# Substitutions in a minibinder against a Bacillales LXG domain-containing protein

Target sequence: MTLTEKQYLFMKDYSDLLYTIDEAFDYIVKSFSDFSKTEGDRLLSDVFQAFPQVASAHEQLSHLVQGNHTMLKAIADISAVADQAELLIQNFDDLPVRQEIISKKRYPAFAEWHKNIQQELNPYIQS

Starting minibinder, 65 residues: MAGLSEREQRRVLRRASRRFDRAVERLNASLPPEFSEAARAGRGSRFSKDAHLRQRLERRARRSA

The site on this LXG domain-containing protein was mostly helical. Binder helix 1 ran from target Glu39 and Tyr27, past Asp46, to Phe10. Helix 2 lay by target Pro52 and Gln53, and helix 3 covered target Phe48, Ile89 and Phe92.

All structures and binding effects described here were computational predictions, not measurements. Each trial modified the baseline, the best design up to that point, and was ranked against it.

## 1. Q9E

Binder Gln9, early in helix 1, rested against target Phe35. With glutamate there, the design ranked lower. The new side chain only grazed target Tyr27, Ser36 and Glu39, and binder Arg14 lost its salt bridge to that same Glu39. A negative charge probably fitted poorly beside the target's carboxylate.

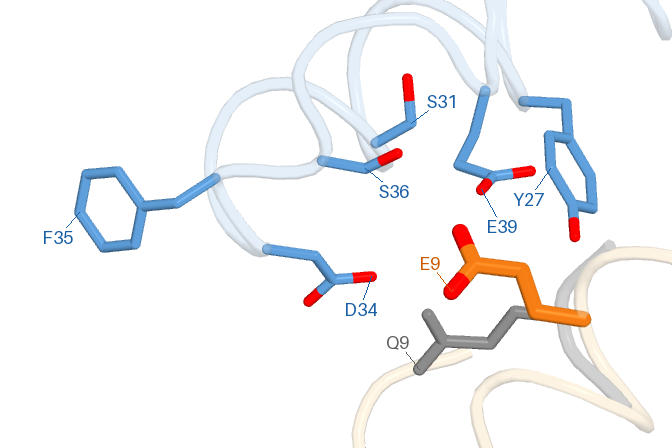
Q9E, with the old side chain gray, the new one orange, and target residues including Phe35 and Glu39 blue. The close-ups each come from a single predicted structure, whose polar contacts are dashed; the text counts only contacts that most of the models share.

## 2. L13W + N28Y + S30T

In helix 1, Leu13 contacted target Tyr27, Phe35 and Glu39, Asn28 brushed target Gln53, and Ser30 met target Phe10. The combination ranked lower. Binder Tyr28 hydrogen-bonded to target Gln53, Thr30 kept serine's contact, and Trp13 exchanged target Phe35 for Leu43. The bulky indole may have disturbed binder Arg10, which lost target Glu39, but it was not tested alone.

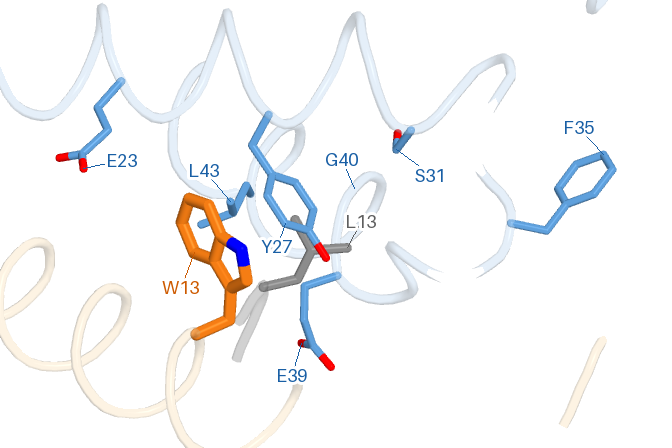
L13W among target Tyr27, Phe35, Glu39 and Leu43.

## 3. Q9N

Binder Gln9, which lay on target Phe35, was shortened to asparagine. This ranked below the baseline. Asn9 moved to target Ser36 and Lys37, hydrogen-bonding to the serine's backbone. Binder Arg10 and Arg14 both lost their salt bridges to target Glu39, which likely outweighed the new bond.

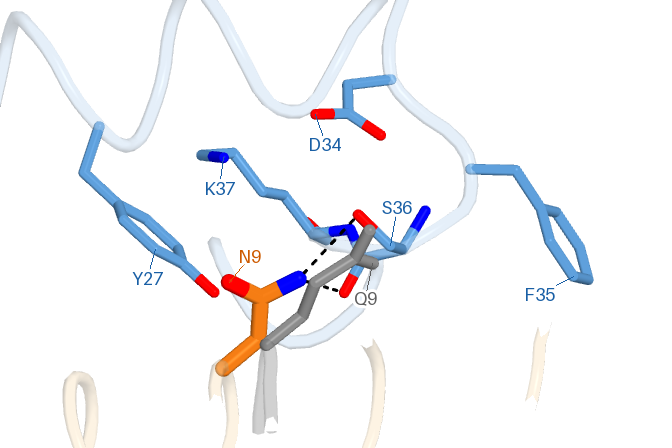
Q9N beside target Phe35, Ser36 and Lys37.

## 4. F20Y + A23M + R26S

Midway along helix 1, Phe20 sat among target Thr20, Ile21, Ala24, Asp46, Val47 and Ala50. Binder Ala23 touched target Leu17 and Thr20, and Arg26 paired with target Asp13 and Asp16. The variant ranked far lower. The binder shifted, bringing Tyr20 to target Tyr14, Leu17, Gln53 and Val54, and Met23 to target Leu9 and Phe10, while Ser26 found no lasting partner. Added bulk and lost charge pairing could both have contributed.

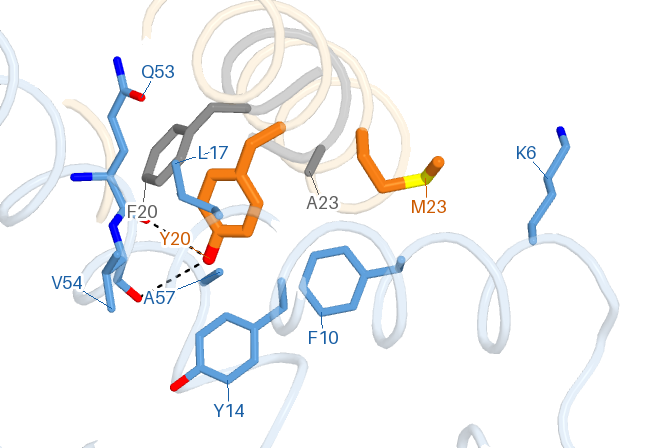
F20Y + A23M near target Phe10, Tyr14 and Gln53, with the old binder overlaid on the new pose.

## 5. L57Y

Leu57 of helix 3 nestled against target Asp41, Leu44, Ser45, Phe48 and Phe92. Tyrosine lowered the ranking. It kept most of those neighbors and hydrogen-bonded to target Arg98, but left target Ser45. This partly hydrophobic patch seemed to suit leucine better than a longer, polar-tipped ring.

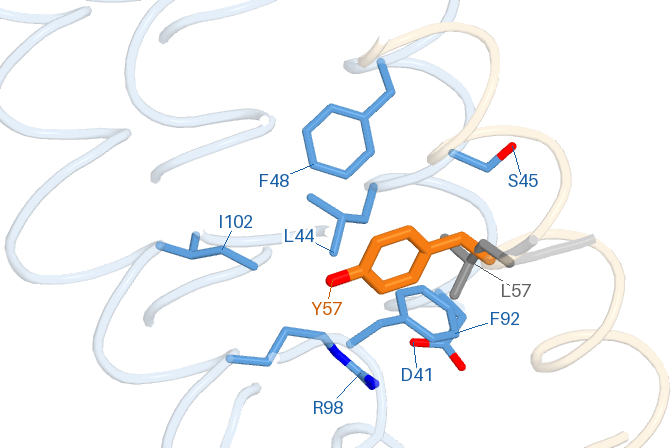
L57Y with target Leu44, Phe48, Phe92 and Arg98.

## 6. L13G + F20W + R60L

Binder Leu13 lay on target Tyr27, Phe35 and Glu39, and Phe20 covered the patch around target Ala24. Arg60, in helix 3, touched target Phe92 and paired with target Asp93, close to the target's like-charged Arg98. Together the substitutions ranked much lower. Trp20 retained phenylalanine's partners, whereas Gly13 and Leu60 scarcely reached the target, and the salt bridges to target Glu39 disappeared. Lost packing, a more flexible helix and tryptophan's bulk were all possible causes.

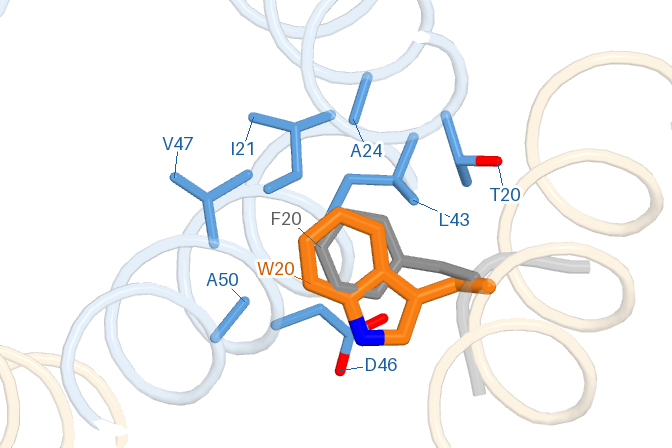
F20W against target Thr20, Ala24, Asp46 and Val47.

## 7. A16L + D21N + R26H

On helix 1, Ala16 touched target Tyr27 and Leu43, Asp21 faced the like charge of target Asp46, and Arg26 bridged target Asp13 and Asp16. The result ranked lower. Binder Leu16 added target Glu23 and Asn21 removed the repulsion, but His26 only skimmed target Asp13. Losing arginine's salt bridges may have outweighed any benefit.

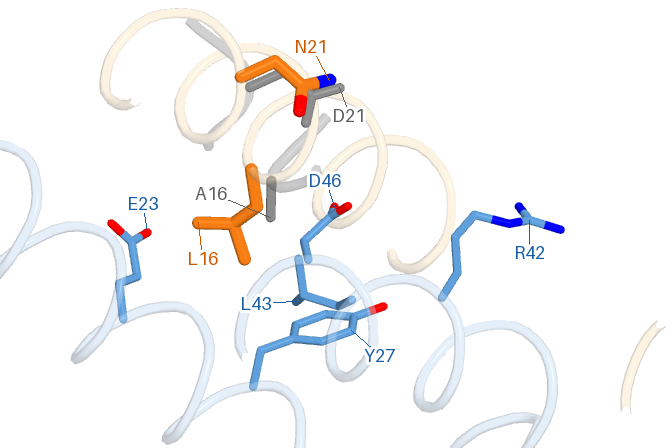
A16L + D21N near target Glu23, Tyr27, Leu43 and Asp46.

## 8. R40H

Arg40, in helix 2, made only glancing contact with target Gln53. Histidine left the ranking about the same, and the baseline stayed. It engaged that glutamine just as lightly, suggesting that neither side chain mattered much.

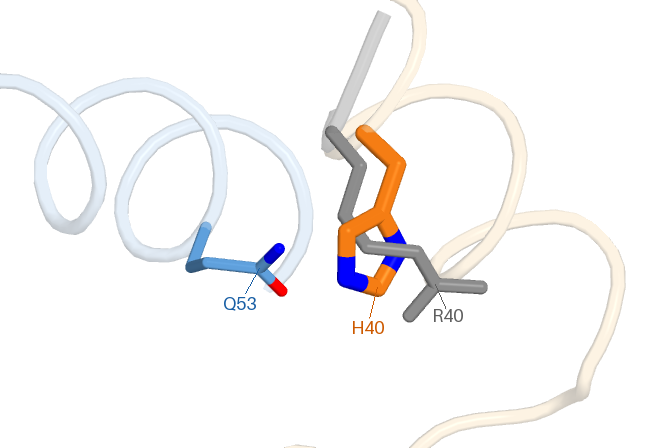
R40H beside target Gln53.

## 9. D21R + S30F + R54G

Binder Asp21 sat near target Asp46, Ser30 touched target Phe10, and Arg54 of helix 3 hydrogen-bonded to target Gln49. This design ranked higher and became the baseline. Arg21 formed a salt bridge with target Asp46, despite nearby target Arg42. Phe30 spread over target Lys6, Leu9, Phe10 and Asp13, and the Gly54 backbone hydrogen-bonded to target Ser45 and Gln49. Turning repulsion into attraction plausibly helped, though no substitution was tested alone.

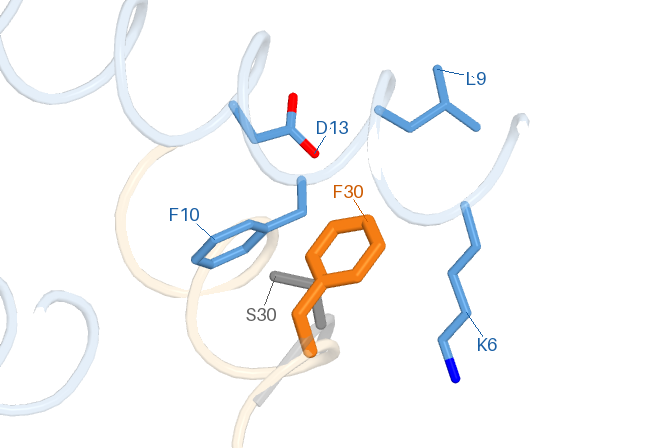
S30F with target Lys6, Leu9, Phe10 and Asp13.

## 10. F20G

Glycine replaced binder Phe20, whose ring contacted target Thr20, Ile21, Ala24, Asp46, Val47 and Ala50. The ranking hardly moved, and the substitution was not kept. Gly20 barely reached target Leu17 and Thr20, while binder Val24 settled onto target Gln53. For all its contacts, the ring apparently gave little net benefit.

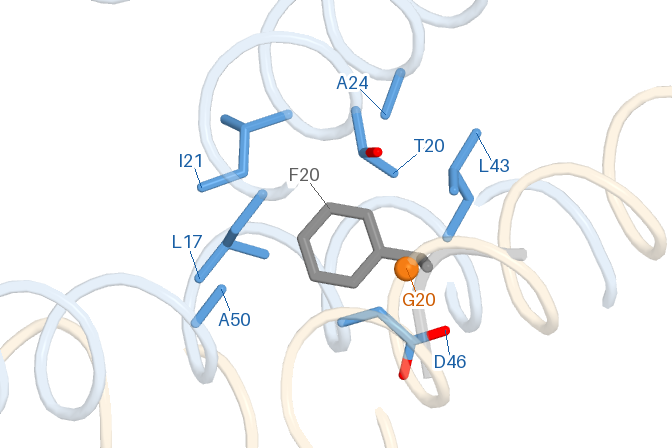
F20G near target Leu17, Thr20, Ala24 and Asp46.

## 11. F30L

Phe30, at the end of helix 1, covered target Lys6, Leu9, Phe10 and Asp13. Leucine ranked about level with it, leaving the baseline unchanged. It reached the same residues, although a backbone hydrogen bond to target Gln60 was lost. Aromaticity seemed unnecessary here.

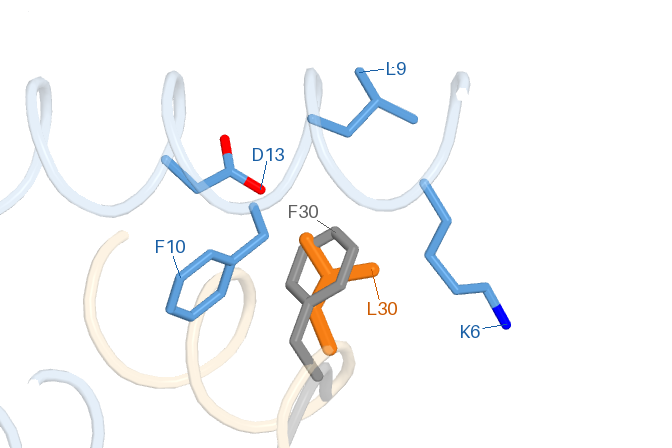
F30L against target Lys6, Leu9, Phe10 and Asp13.

## 12. L53A

Leu53 of helix 3 was surrounded by target Phe48, Ala85, Leu88, Ile89 and Phe92. The alanine variant ranked lower. Only target Phe48 and Phe92 remained in contact, so the methyl group probably left this hydrophobic pocket underfilled.

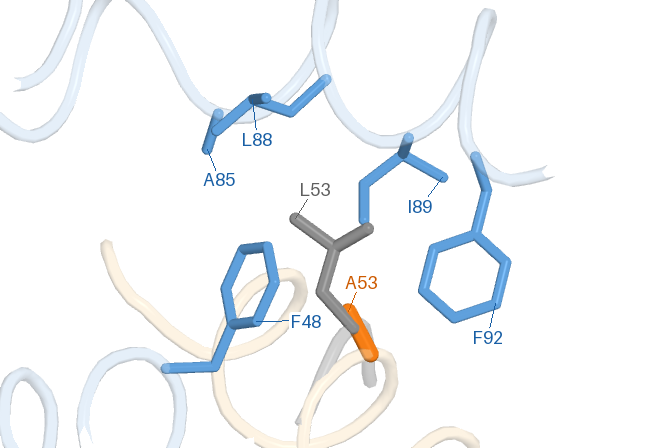
L53A among target Phe48, Ala85, Leu88, Ile89 and Phe92.

## 13. F30T

Threonine replaced binder Phe30 over target Lys6, Leu9, Phe10 and Asp13. The rank was essentially unchanged, and phenylalanine stayed. Thr30 touched only target Phe10, as the original serine had. The ring's wider coverage was therefore unlikely to explain the gain in trial 9.

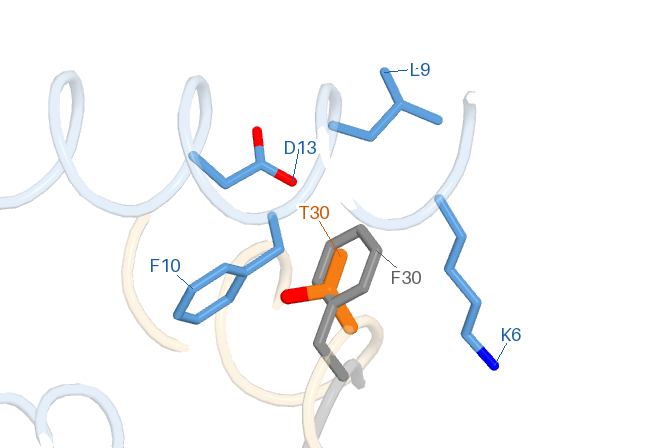
F30T beside target Lys6, Leu9, Phe10 and Asp13.

## 14. S36V

Ser36, in helix 2, lightly brushed target Gln53. Valine ranked higher and was carried forward. Its contact with that glutamine was equally faint, and binder Ala23 regained target Thr20 while a few contacts elsewhere were lost. These changes did not explain the improvement.

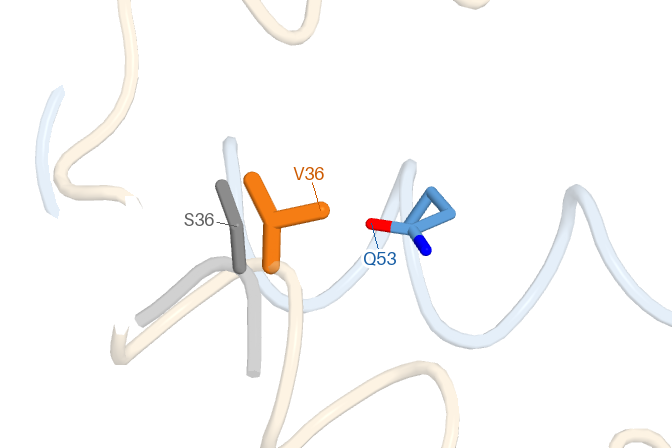
S36V next to target Gln53.

## 15. F20V

Binder Phe20, still spanning the patch from target Thr20 to Ala50, was changed to valine. The design ranked higher, giving a new baseline. Val20 touched only target Thr20 and Asp46, but binder Ser17 gained target Leu43, and binder Val24 gained target Ala50 and Gln53. A smaller side chain may have let the helix settle while keeping some packing that glycine could not provide.

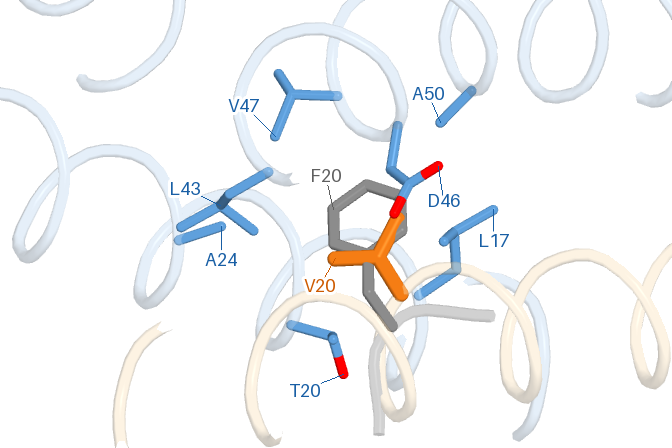
F20V with target Thr20, Leu43, Asp46 and Ala50.

## 16. A61Y

Ala61, late in helix 3, rested on target Arg42. Tyrosine ranked about the same and was not adopted. It added contact with target Asp41, but binder Arg60 lost its salt bridge to that aspartate, perhaps an even trade.

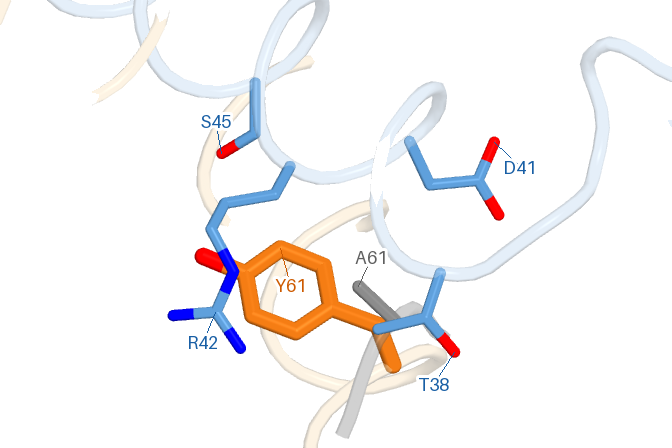
A61Y near target Asp41 and Arg42.

## 17. R19A

Arg19 of helix 1 formed a salt bridge with target Glu23. Alanine made no appreciable difference to the ranking, so arginine remained. Ala19 merely grazed target Thr20. The lost ion pair was evidently worth little, as is common when water screens the charges.

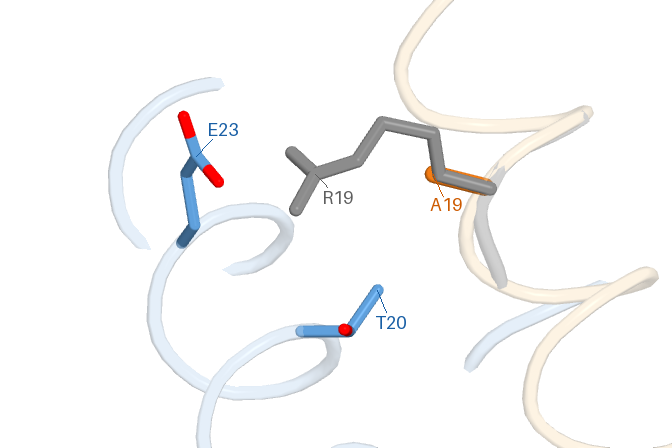
R19A beside target Thr20 and Glu23.

## 18. V20I

Binder Val20 lay against target Thr20 and Asp46. Isoleucine ranked on a par with it, and valine was retained. The extra carbon reached target Ala24 and Val47, while binder Ser17 lost its packing against target Leu43. The position appeared to accept either branched aliphatic residue.

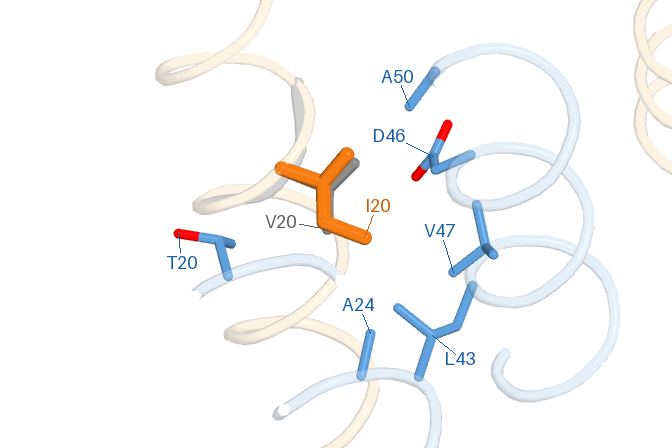
V20I among target Thr20, Ala24, Asp46 and Val47.

## 19. R10M

Arg10 of helix 1 lay along target Glu39 and formed a salt bridge with it. With methionine the ranking held steady, as did the baseline. Met10 kept the packing without the charge, suggesting that this salt bridge alone was dispensable.

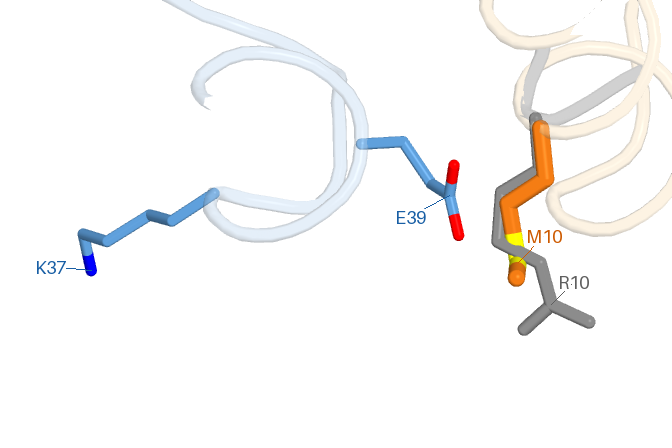
R10M near target Lys37 and Glu39.

## The resulting design

Best sequence overall: MAGLSEREQRRVLRRASRRVRRAVERLNAFLPPEFVEAARAGRGSRFSKDAHLGQRLERRARRSA

This design, from trial 15, carried F20V + D21R + S30F + S36V + R54G. It ranked far higher than the start, and its interface was predicted with confidence.

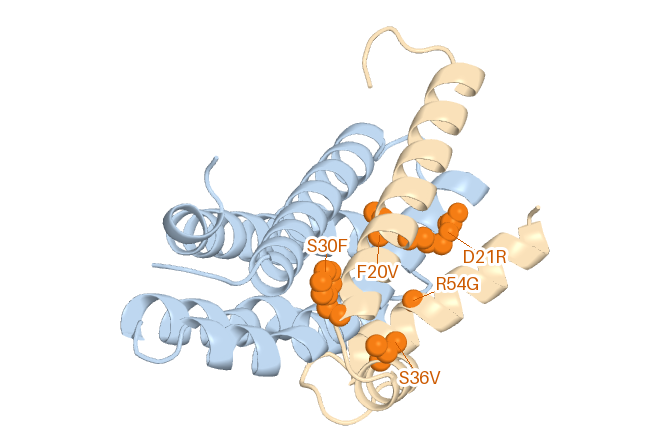
The whole final complex, with the target pale blue, the binder pale orange and side chains differing from the start as orange spheres.

## What the target wants from a binder

On helix 3, the predictions favored leucines at binder positions 53 and 57, against the hydrophobic surface around target Phe48. On helix 1, they favored valine or isoleucine at 20. Arg21 opposite target Asp46 and Arg26 opposite target Asp13 and Asp16 suited this acidic face, though both were varied only in combinations. Valine was preferred to serine at binder position 36, for unclear reasons. Binder Leu27, Phe47 and Asp50 also supported the modelled interface but were never varied.

Binder position 30 accepted phenylalanine, leucine or threonine, and positions 10, 19, 40 and 61 each tolerated the one alternative tried. The predictions disfavored glutamate or asparagine at 9, alanine at 53 and tyrosine at 57. They also disfavored combinations that replaced binder Leu13 or Arg26, or put tyrosine or tryptophan at 20.